The target is a DUF4279 domain-containing protein from Spirosoma.

Target sequence, possibly one domain of the protein: MFTTWRLTQESPRLDRLATDYKSMSQTSIRVYLSVFGDCFDLTALTTLVGVTPTETGIKGQPIADRRTTYKETYWDLSIGPTESLDLAEVYEALLNKLNGSEEAICQFMSANHLSAKFNIVIYIVNGRTPGIYFNRAFLNSVEMLQAEVDIDTYVT

Starting nanobody, numbered sequentially like the target: QVQLVESGGGLVQAGGSLRLSCVVSGSISENNVTGWYRQAPGKQRELVAAIFNDGNIRYVDSVKGRFTISKDNAKKTVYLQMNSLKPEDTADYFCNLLNLGAGATTVWGQGTQVTVSS

Predicted starting complex, target first:
């Protein structure tokens, strides 16, 4: 079952970020929550959150058009890319989709030994950069999920 | 072992109503979530609604105001009342149950078909 794998690719998330980078015409922001670990029931987490994830992967499954397998099981809920210089506009949209499910997510993560990360991806076009600040609502969500925050910038 | 059996599907005209039932048998933990999913031909299974043991409820936007999820704990039954049905609601409807304890897994029913004609 390896006919779809290719030697040249290691991470589908990184490849998708690179594809977004080449397509941006104005400064844009993507924010996504990733819940990840070795093994957990992705449908169970979807039911718990009450929102269909933007993307998932299962550790050990083949990645289409690549020679590698997923290195972890993950459940991603993404907003954007959105043309904006206002970071909070984008992460507040993500928090609204979560609609207060952070405590339930945290309990599920503890039971399944999972981790959470908020990922902020900024596609900078023509030197127009957003301010980076985190309001109380976002910081409370990060705390409740015991999440890390990762910011990636791509300059064109 | 926990088992789920859906019923109540059928053929209905647009604008009509159906009530789906999901009967749960077996031992159920107190900390659970029950969800309704649907799958149209050639499409991925998608969440429709979920009800938590504590009474919290979630709906996807496309069904808000038209669908109502509820439960009857005495009958171990979760309902999906579907009103103002549209042809786009045509799908196989599945219920699931999630226990939130350690090693959480989902149990699925076999599904019930809903067909909405225009």
């Amino acid at each position: 079952m390896f006919t779809t794998w290719r030697l040249t690719q290691e991470s589908p998330r990184l490849d998708r970020l690179a594809t977004d980078y080449k397509s941006m015409s104005q400064t844009s922001i993507r924010v996504y929550l990733s819940v990840f670990g070795d093994c957990f029931d992705l449908t169970a987490l979807t039911t718990l959150v009450g929102v269909t994830p933007t993307e998932t992967g299962i550790k050990g499954q083949p990645i289409a058009d690549r020679r590698t397998t997923y290195k972890e099981t993950y459940w991603d809920l993404s907003i954007g890319p959105t043309e904006s210089l206002d970071l909070a506009e984008v992460y507040e949209a993500l928090l609204n989709k979560l609609n207060g499910s952070e405590e339930a997510i945290c309990q599920f993560m503890s039971a399944n030994h999972l981790s959470a990360k908020f990922n902020i991806v900024i596609y900078i076009v023509n030197g127009r950069t957003p301010g980076i600040y985190f309001n109380r609502a976002f910081l409370n969500s990060v705390e409740m999920l015991q999440a890390e925050v990762d910011i990636d910038t791509y300059v064109t | 072992q926990v088992q789920l059996v859906e019923s109540g599907g059928g053929l209905v005209q647009a604008g009509g109503s159906l009530r789906l039932s999901c009967v749960v048998s077996g031992s159920i933990s107190e900390n659970n979530v029950t969800g309704w999913y649907r799958q149209a031909p050639g499409k991925q299974r998608e969440l429709v609604a979920a009800i938590f043991n504590d009474g919290n409820i979630r709906y996807v936007d496309s069904v808000k105001g038209r669908f109502t999820i509820s439960k009857d704990n005495a009958k171990k039954t979760v309902y999906l009342q579907m009103n103002s049905l549209k042809p786009e609601d045509t799908a196989d409807y599945f219920c699931n149950l999630l226990n939130l304890g350690a090693g959480a897994t989902t149990v699925w029913g076999q599904g019930t078909q809903v067909t909405v004609s225009s």

All structures and binding outcomes here are predictions, with no affinity measurements behind them.

A104F, in the binder's CDR3, is expected to enhance affinity greatly. The starting design cannot be placed reliably on the target, whereas this variant settles with Phe104 against the target's helical residues Leu48, Gln107, Phe108 and Ala111. The ring probably provides an anchor by covering a largely nonpolar patch beyond alanine's reach. This becomes the best design so far.

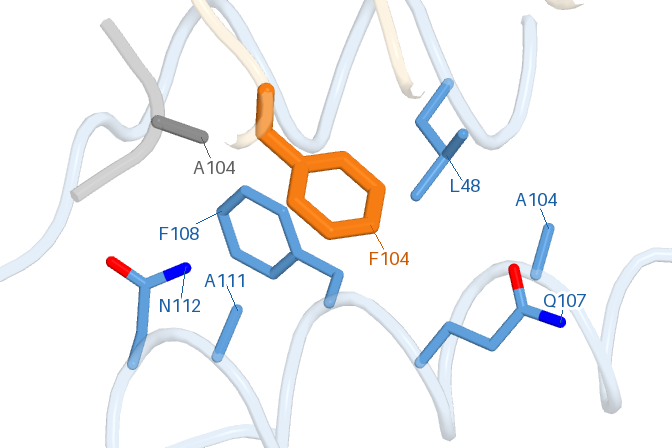
A104F near target Leu48, Gln107, Phe108 and Ala111, with the old side chain gray, the new one orange and target residues blue. Here and below, any dashes link polar atoms that lie close in one sampled model; the text goes by what most predictions agree on, which may be fewer bonds.

With F104V at the same position, predicted affinity falls sharply. Valine still meets target Phe108 and Ala111 but loses Leu48 and Gln107, apparently too short to span the patch. New contacts from binder Asn31 to target Gln107 and binder Tyr37 to target Thr47 do not compensate, so Phe104 stays.

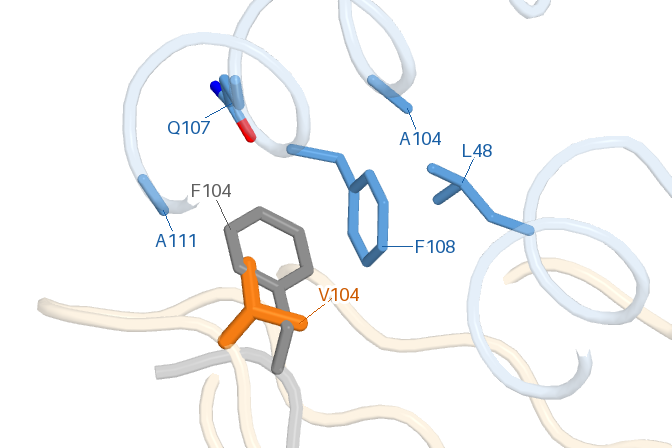
F104V beside target Leu48, Gln107, Phe108 and Ala111.

A variant combining R58Y in CDR2 with L98S in CDR3 ranks far lower and has no dependable binding orientation. In the best design so far, Arg58 hydrogen-bonds to the backbone of target Val49 and Asn99, while binder Leu98 rests on target Ala44, Thr47 and Leu48. Losing either the polar links or the nonpolar cover could be responsible.

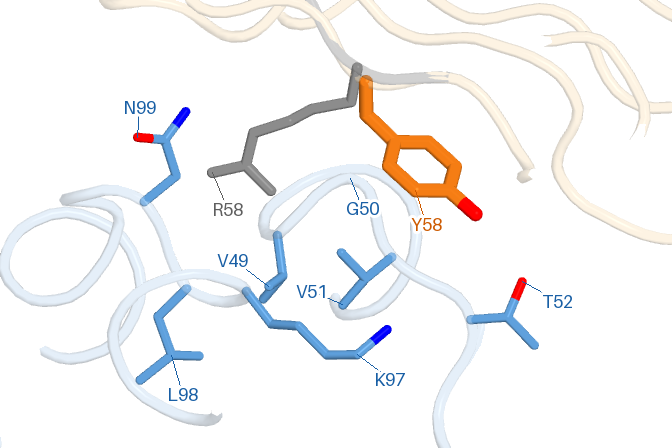
R58Y, overlaid on the earlier design's pose, near target Val49, Gly50 and Asn99.

N56Y, in CDR2, is expected to reduce affinity. Asn56 has no persistent target contact, and tyrosine adds a hydrogen bond to target Asn99. However, binder Arg58 loses both its hydrogen bond and its packing with that residue, suggesting that the new contact displaces a more useful one.

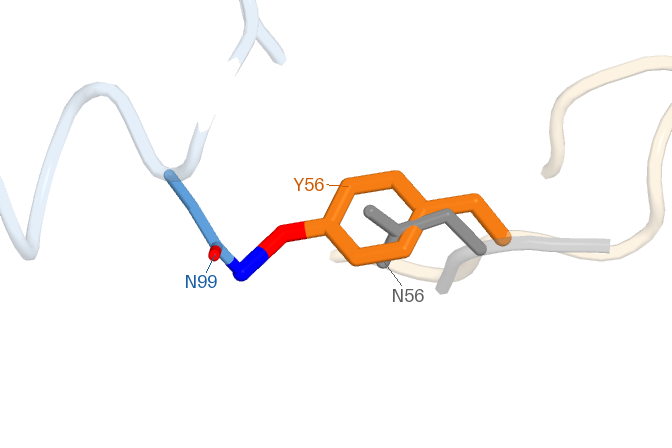
N56Y beside target Asn99.

Predicted affinity falls with L100N in CDR3. Binder Leu100 lies against target Leu48, which asparagine only grazes. A polar amide is probably a poor substitute in this leucine-to-leucine contact, and Leu100 is retained.

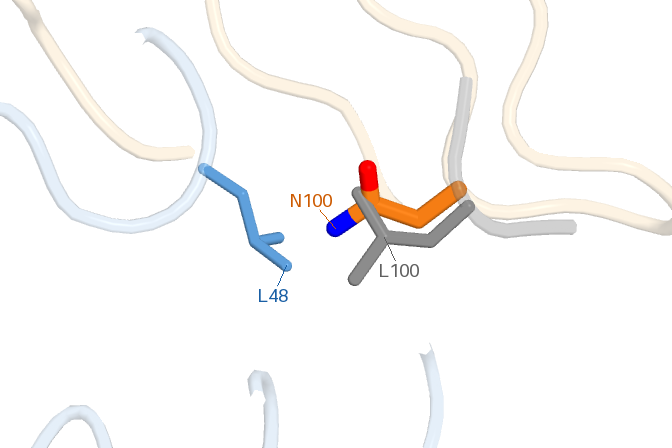
L100N beside target Leu48.

Together, V33K and G35K in CDR1, F52I in CDR2 and L98I in CDR3 rank far lower, leaving the binder's placement uncertain. The original residues all face one target helix: Val33 and, marginally, Gly35 meet Thr47, Phe52 meets Leu48, and Leu98 covers both along with Ala44. Long, charged lysines may crowd this surface, though no replacement is tested alone.

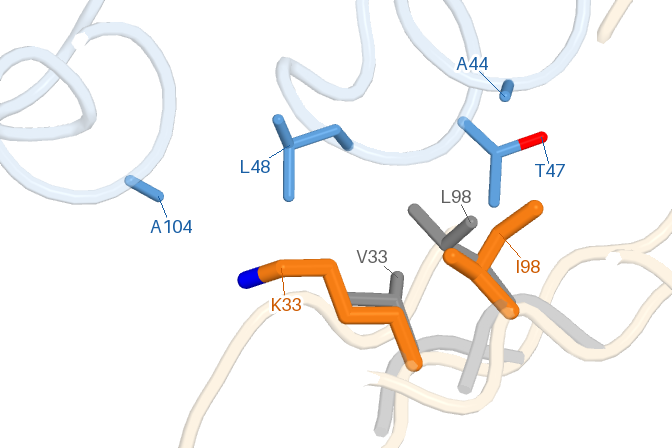
L98I and V33K, overlaid on the earlier design's pose, near target Ala44, Thr47 and Leu48.

V33Q by itself is expected to reduce affinity substantially. Glutamine exchanges valine's packing against target Thr47 for a hydrogen bond to its backbone. Binder Tyr37 gains contact with Thr47, but framework Leu47 loses target Thr46 and Val51, and Arg58 loses its bond to the target Asn99 backbone. The longer, polar side chain seems to disturb how the binder sits.

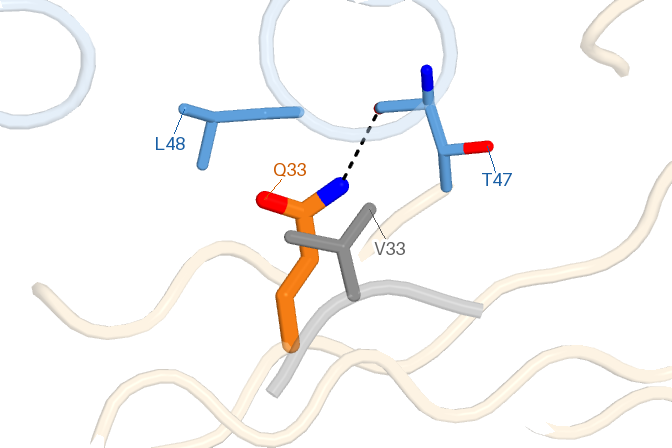
V33Q beside target Thr47 and Leu48.

The CDR2 pair F52R and R58P ranks higher. Position 52 gives up its contact with target Leu48, and the arginine instead hydrogen-bonds to the backbone of target Val49, Leu98 and Asn99 while lying against Ser101. Pro58 keeps only the contact with target Gly50. Arginine suits exposed backbone carbonyls and may address them better from position 52, although the replacements are not separated. Both enter the best design so far.

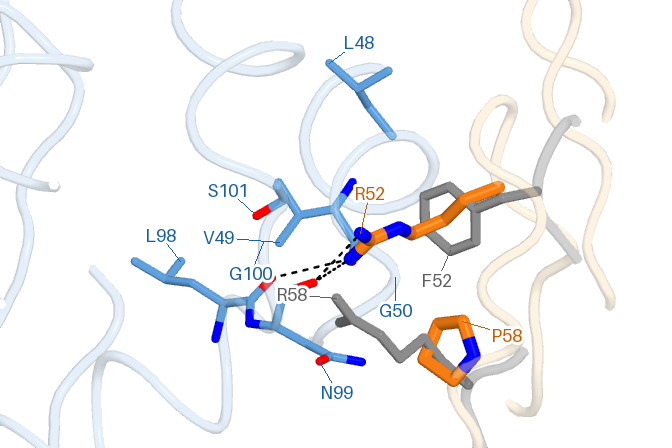
F52R and R58P among target Leu48, Val49, Gly50, Leu98, Asn99 and Ser101.

Pairing V33K with L98V brings a large fall in predicted affinity. Lys33 reaches target Leu48, but the shorter Val98 trades Leu48 for Thr47 while keeping Ala44, and binder Thr106 loses its contact with Ala44. A charge beside nonpolar surface and thinner cover of the helix are both plausible causes.

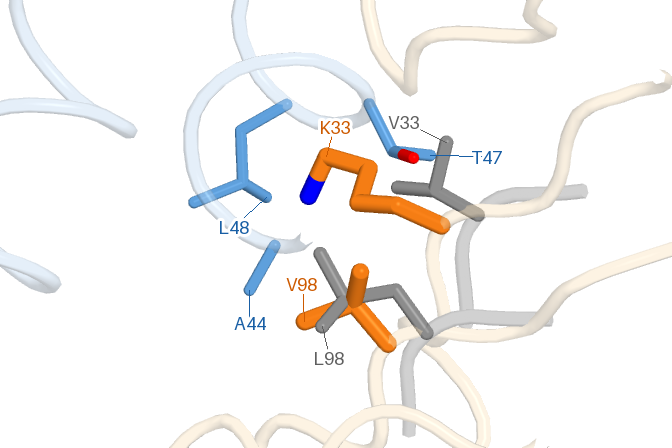
L98V and V33K beside target Ala44, Thr47 and Leu48.

The variant carrying A50R and D54E in CDR2 with N96S and L98D in CDR3 ranks far lower, and no reliable complex emerges. Beforehand, binder Ala50 skims target Thr47 and Gly50, Asp54 skims Gly100, Asn96 hydrogen-bonds to Thr47, and Leu98 covers Ala44 and Leu48. Aspartate against that nonpolar pair, or bulky arginine in alanine's place, could be disruptive, but the individual effects are unknown.

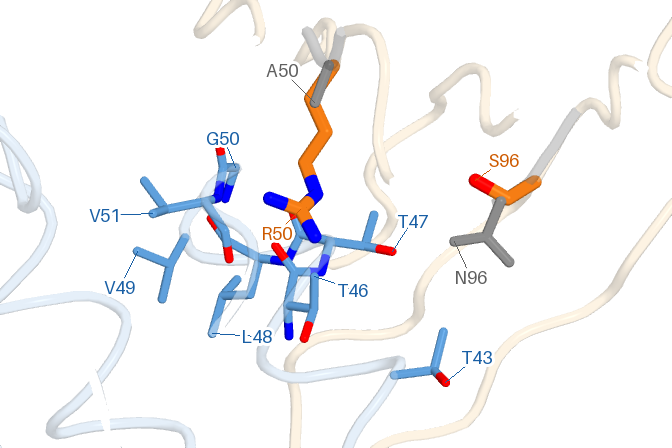
A50R and N96S, overlaid on the earlier design's pose, near target Thr47 and Gly50.

P58N leaves predicted affinity about the same. Asparagine maintains the contact with target Gly50 and hydrogen-bonds to Asn99. Binder Asn56 also gains a bond to the Asn99 backbone and Val33 reaches target Leu48, but Arg52 releases the backbone of target Val49 and Leu98. Gains and losses appear to cancel, and Pro58 remains in the best design so far.

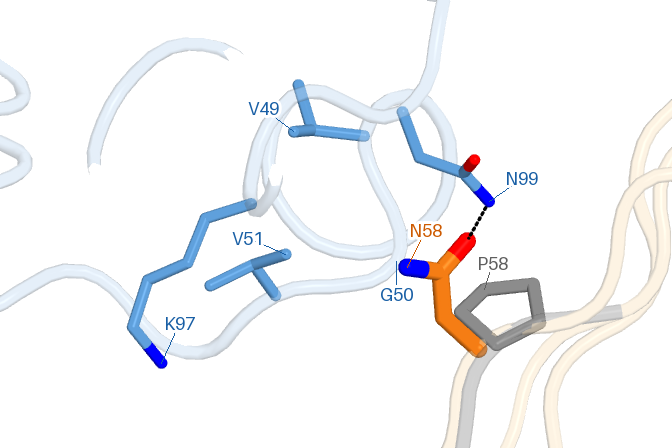
P58N near target Val49, Gly50 and Asn99.

P58S with the CDR3 replacements N96T, F104I and T106N also ranks about level. Ser58 still meets target Gly50, but Thr96 loses the hydrogen bond to Thr47, and Ile104 leaves the phenylalanine's patch, only brushing Ala44. Asn106 bonds to target Thr47 and the Ala44 backbone, replacing threonine's bond to Asp41 and packing against Ala44.

Elsewhere, binder Asn31 bonds to target Gln107, Val33 gains Leu48 and Leu98 gains Thr47, while Arg52 loses the target's Val49 and Leu98 backbone. These shifts may offset the missing ring, but the contacts do not fully explain the tolerance. The variant is not carried forward.

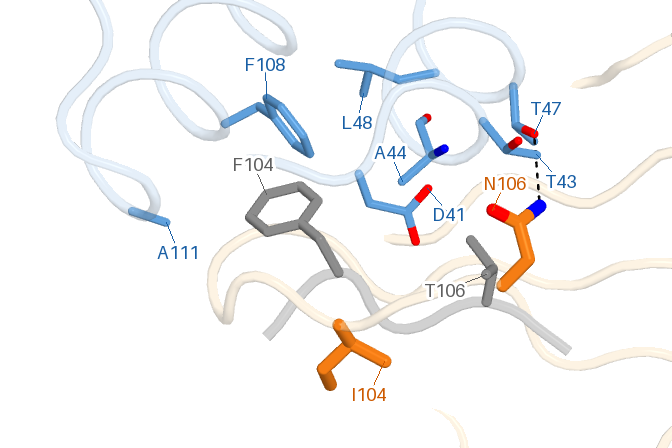
F104I and T106N near target Asp41, Ala44, Thr47, Leu48 and Phe108.

Predicted affinity rises when N56R, I57T and P58N in CDR2 are combined with T105Q in CDR3. The CDR2 residues converge on target Asn99. Arg56 bonds to its backbone, where Asn56 bonded to its side chain; Thr57 bonds through its own backbone, where isoleucine had no lasting contact; and Asn58 adds a bond while still meeting Gly50. Position 105 has no stable target contact before or after.

Binder Val33 again gains target Leu48, and Arg52 loses the target's Val49 and Leu98 backbone. Since P58N alone is neutral, the benefit probably depends on its companions, perhaps through the network around Asn99. The whole set passes into the best design so far.

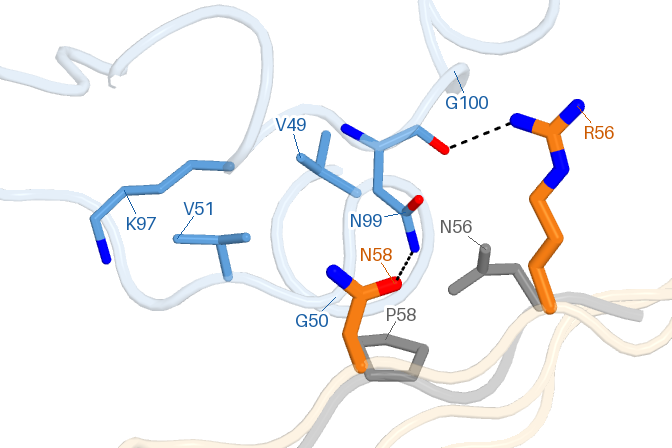
P58N and N56R near target Gly50, Asn99 and Gly100.

T106I, in CDR3, makes little difference to predicted affinity. The side chain's contact moves from target Ala44 to Thr43, and framework Tyr37 loses its hydrogen bond to the target Thr47 backbone. Extra nonpolar bulk seems to offer no net benefit here, and Thr106 is kept.

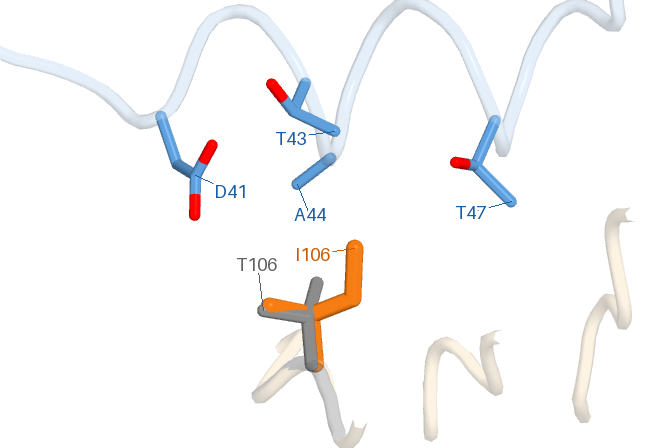
T106I beside target Thr43, Ala44 and Thr47.

The T57V variant ranks about the same as the best design so far. Valine preserves the hydrogen bond to target Asn99, as is reasonable for a bond made by the binder's backbone, and Asn58 gains one to the target Lys97 backbone. The threonine hydroxyl appears dispensable, but with no improvement Thr57 stays.

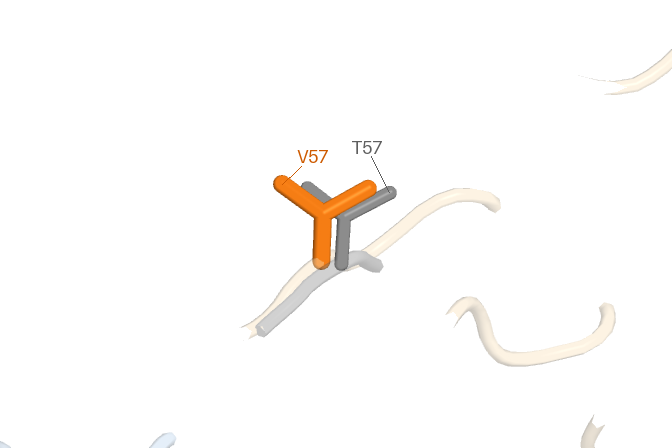
T57V, with no target residue close enough to be drawn.

N58R, restoring the starting residue, is expected to reduce affinity. Arginine lies against target Gly50 and Asn99 and bonds to the backbone of target Leu98 and Asn99, while binder Thr106 gains a bond to Asp41. However, Thr57 loses its backbone bond to Asn99. With arginines already at binder positions 52 and 56, another may crowd the site or concentrate too much positive charge.

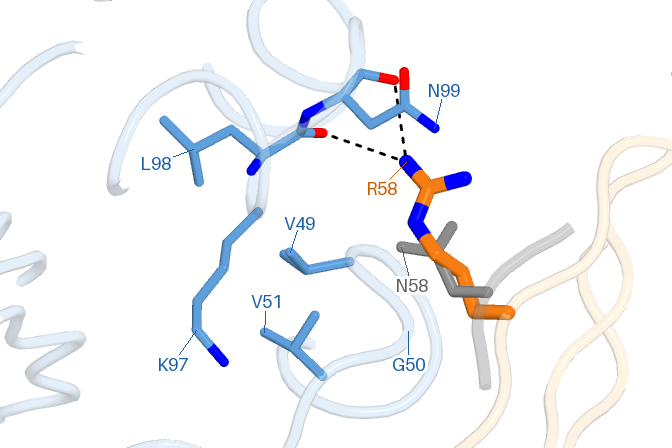
N58R near target Gly50, Leu98 and Asn99.

Combining T34E and G35K in CDR1, R56V in CDR2 and L100Y in CDR3 ranks far lower and yields no trustworthy pose. The replacements put charges where binder Thr34 and Gly35 lightly touch target Thr47, remove the arginine that bonds to the Asn99 backbone, and enlarge the side chain facing Leu48. Any of these could contribute.

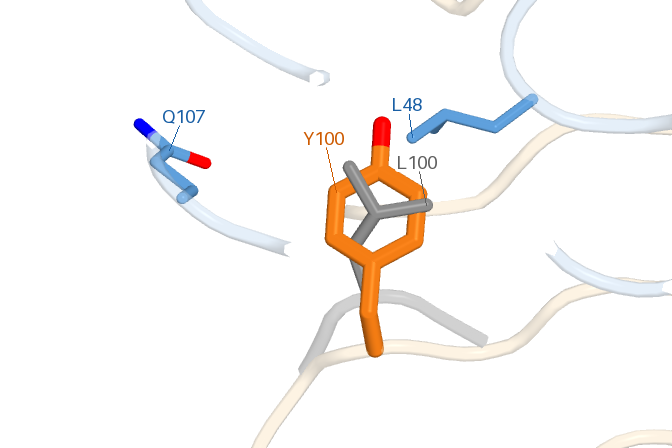
L100Y, overlaid on the earlier design's pose, near target Leu48 and Gln107.

The best design overall carries F52R, N56R, I57T, R58N, A104F and T105Q. It ranks far higher than the start and has a confidently predicted interface.

Final sequence: QVQLVESGGGLVQAGGSLRLSCVVSGSISENNVTGWYRQAPGKQRELVAAIRNDGRTNYVDSVKGRFTISKDNAKKTVYLQMNSLKPEDTADYFCNLLNLGAGFQTVWGQGTQVTVSS

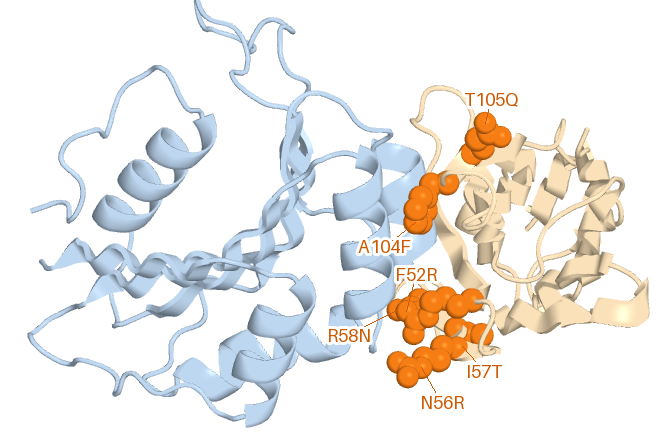
The whole final complex, with the target pale blue, the binder pale orange and side chains that differ from the start as orange spheres.

The predictions favor nonpolar cover of the target helix around Ala44, Thr47 and Leu48, supplied by binder Val33, Leu98 and Leu100. Phenylalanine at binder position 104 extends that cover to target Gln107, Phe108 and Ala111. It is far preferable to alanine or valine, although isoleucine is tolerated alongside other replacements. Binder Tyr37 and Asn96 hydrogen-bond to target Thr47, while framework Leu47 meets target Thr46, Gly50 and Val51, and Trp108 meets Thr43.

At the target's Asn99 loop, the predictions favor hydrogen bonding from CDR2: arginines at 52 and 56, the backbone at 57, and a compact residue such as asparagine at 58. Positions 57 and 106 accept either threonine or a branched nonpolar side chain.

The models disfavor polar side chains at binder positions 33 and 100, tyrosine at 56 next to Arg58, and arginine at 58 once 52 and 56 both carry it. Replacing binder Leu98 or adding charge near target Thr47 also looks risky, though that evidence comes only from combined replacements. An added hydrogen bond is not expected to help when it displaces the packing or bonds around it.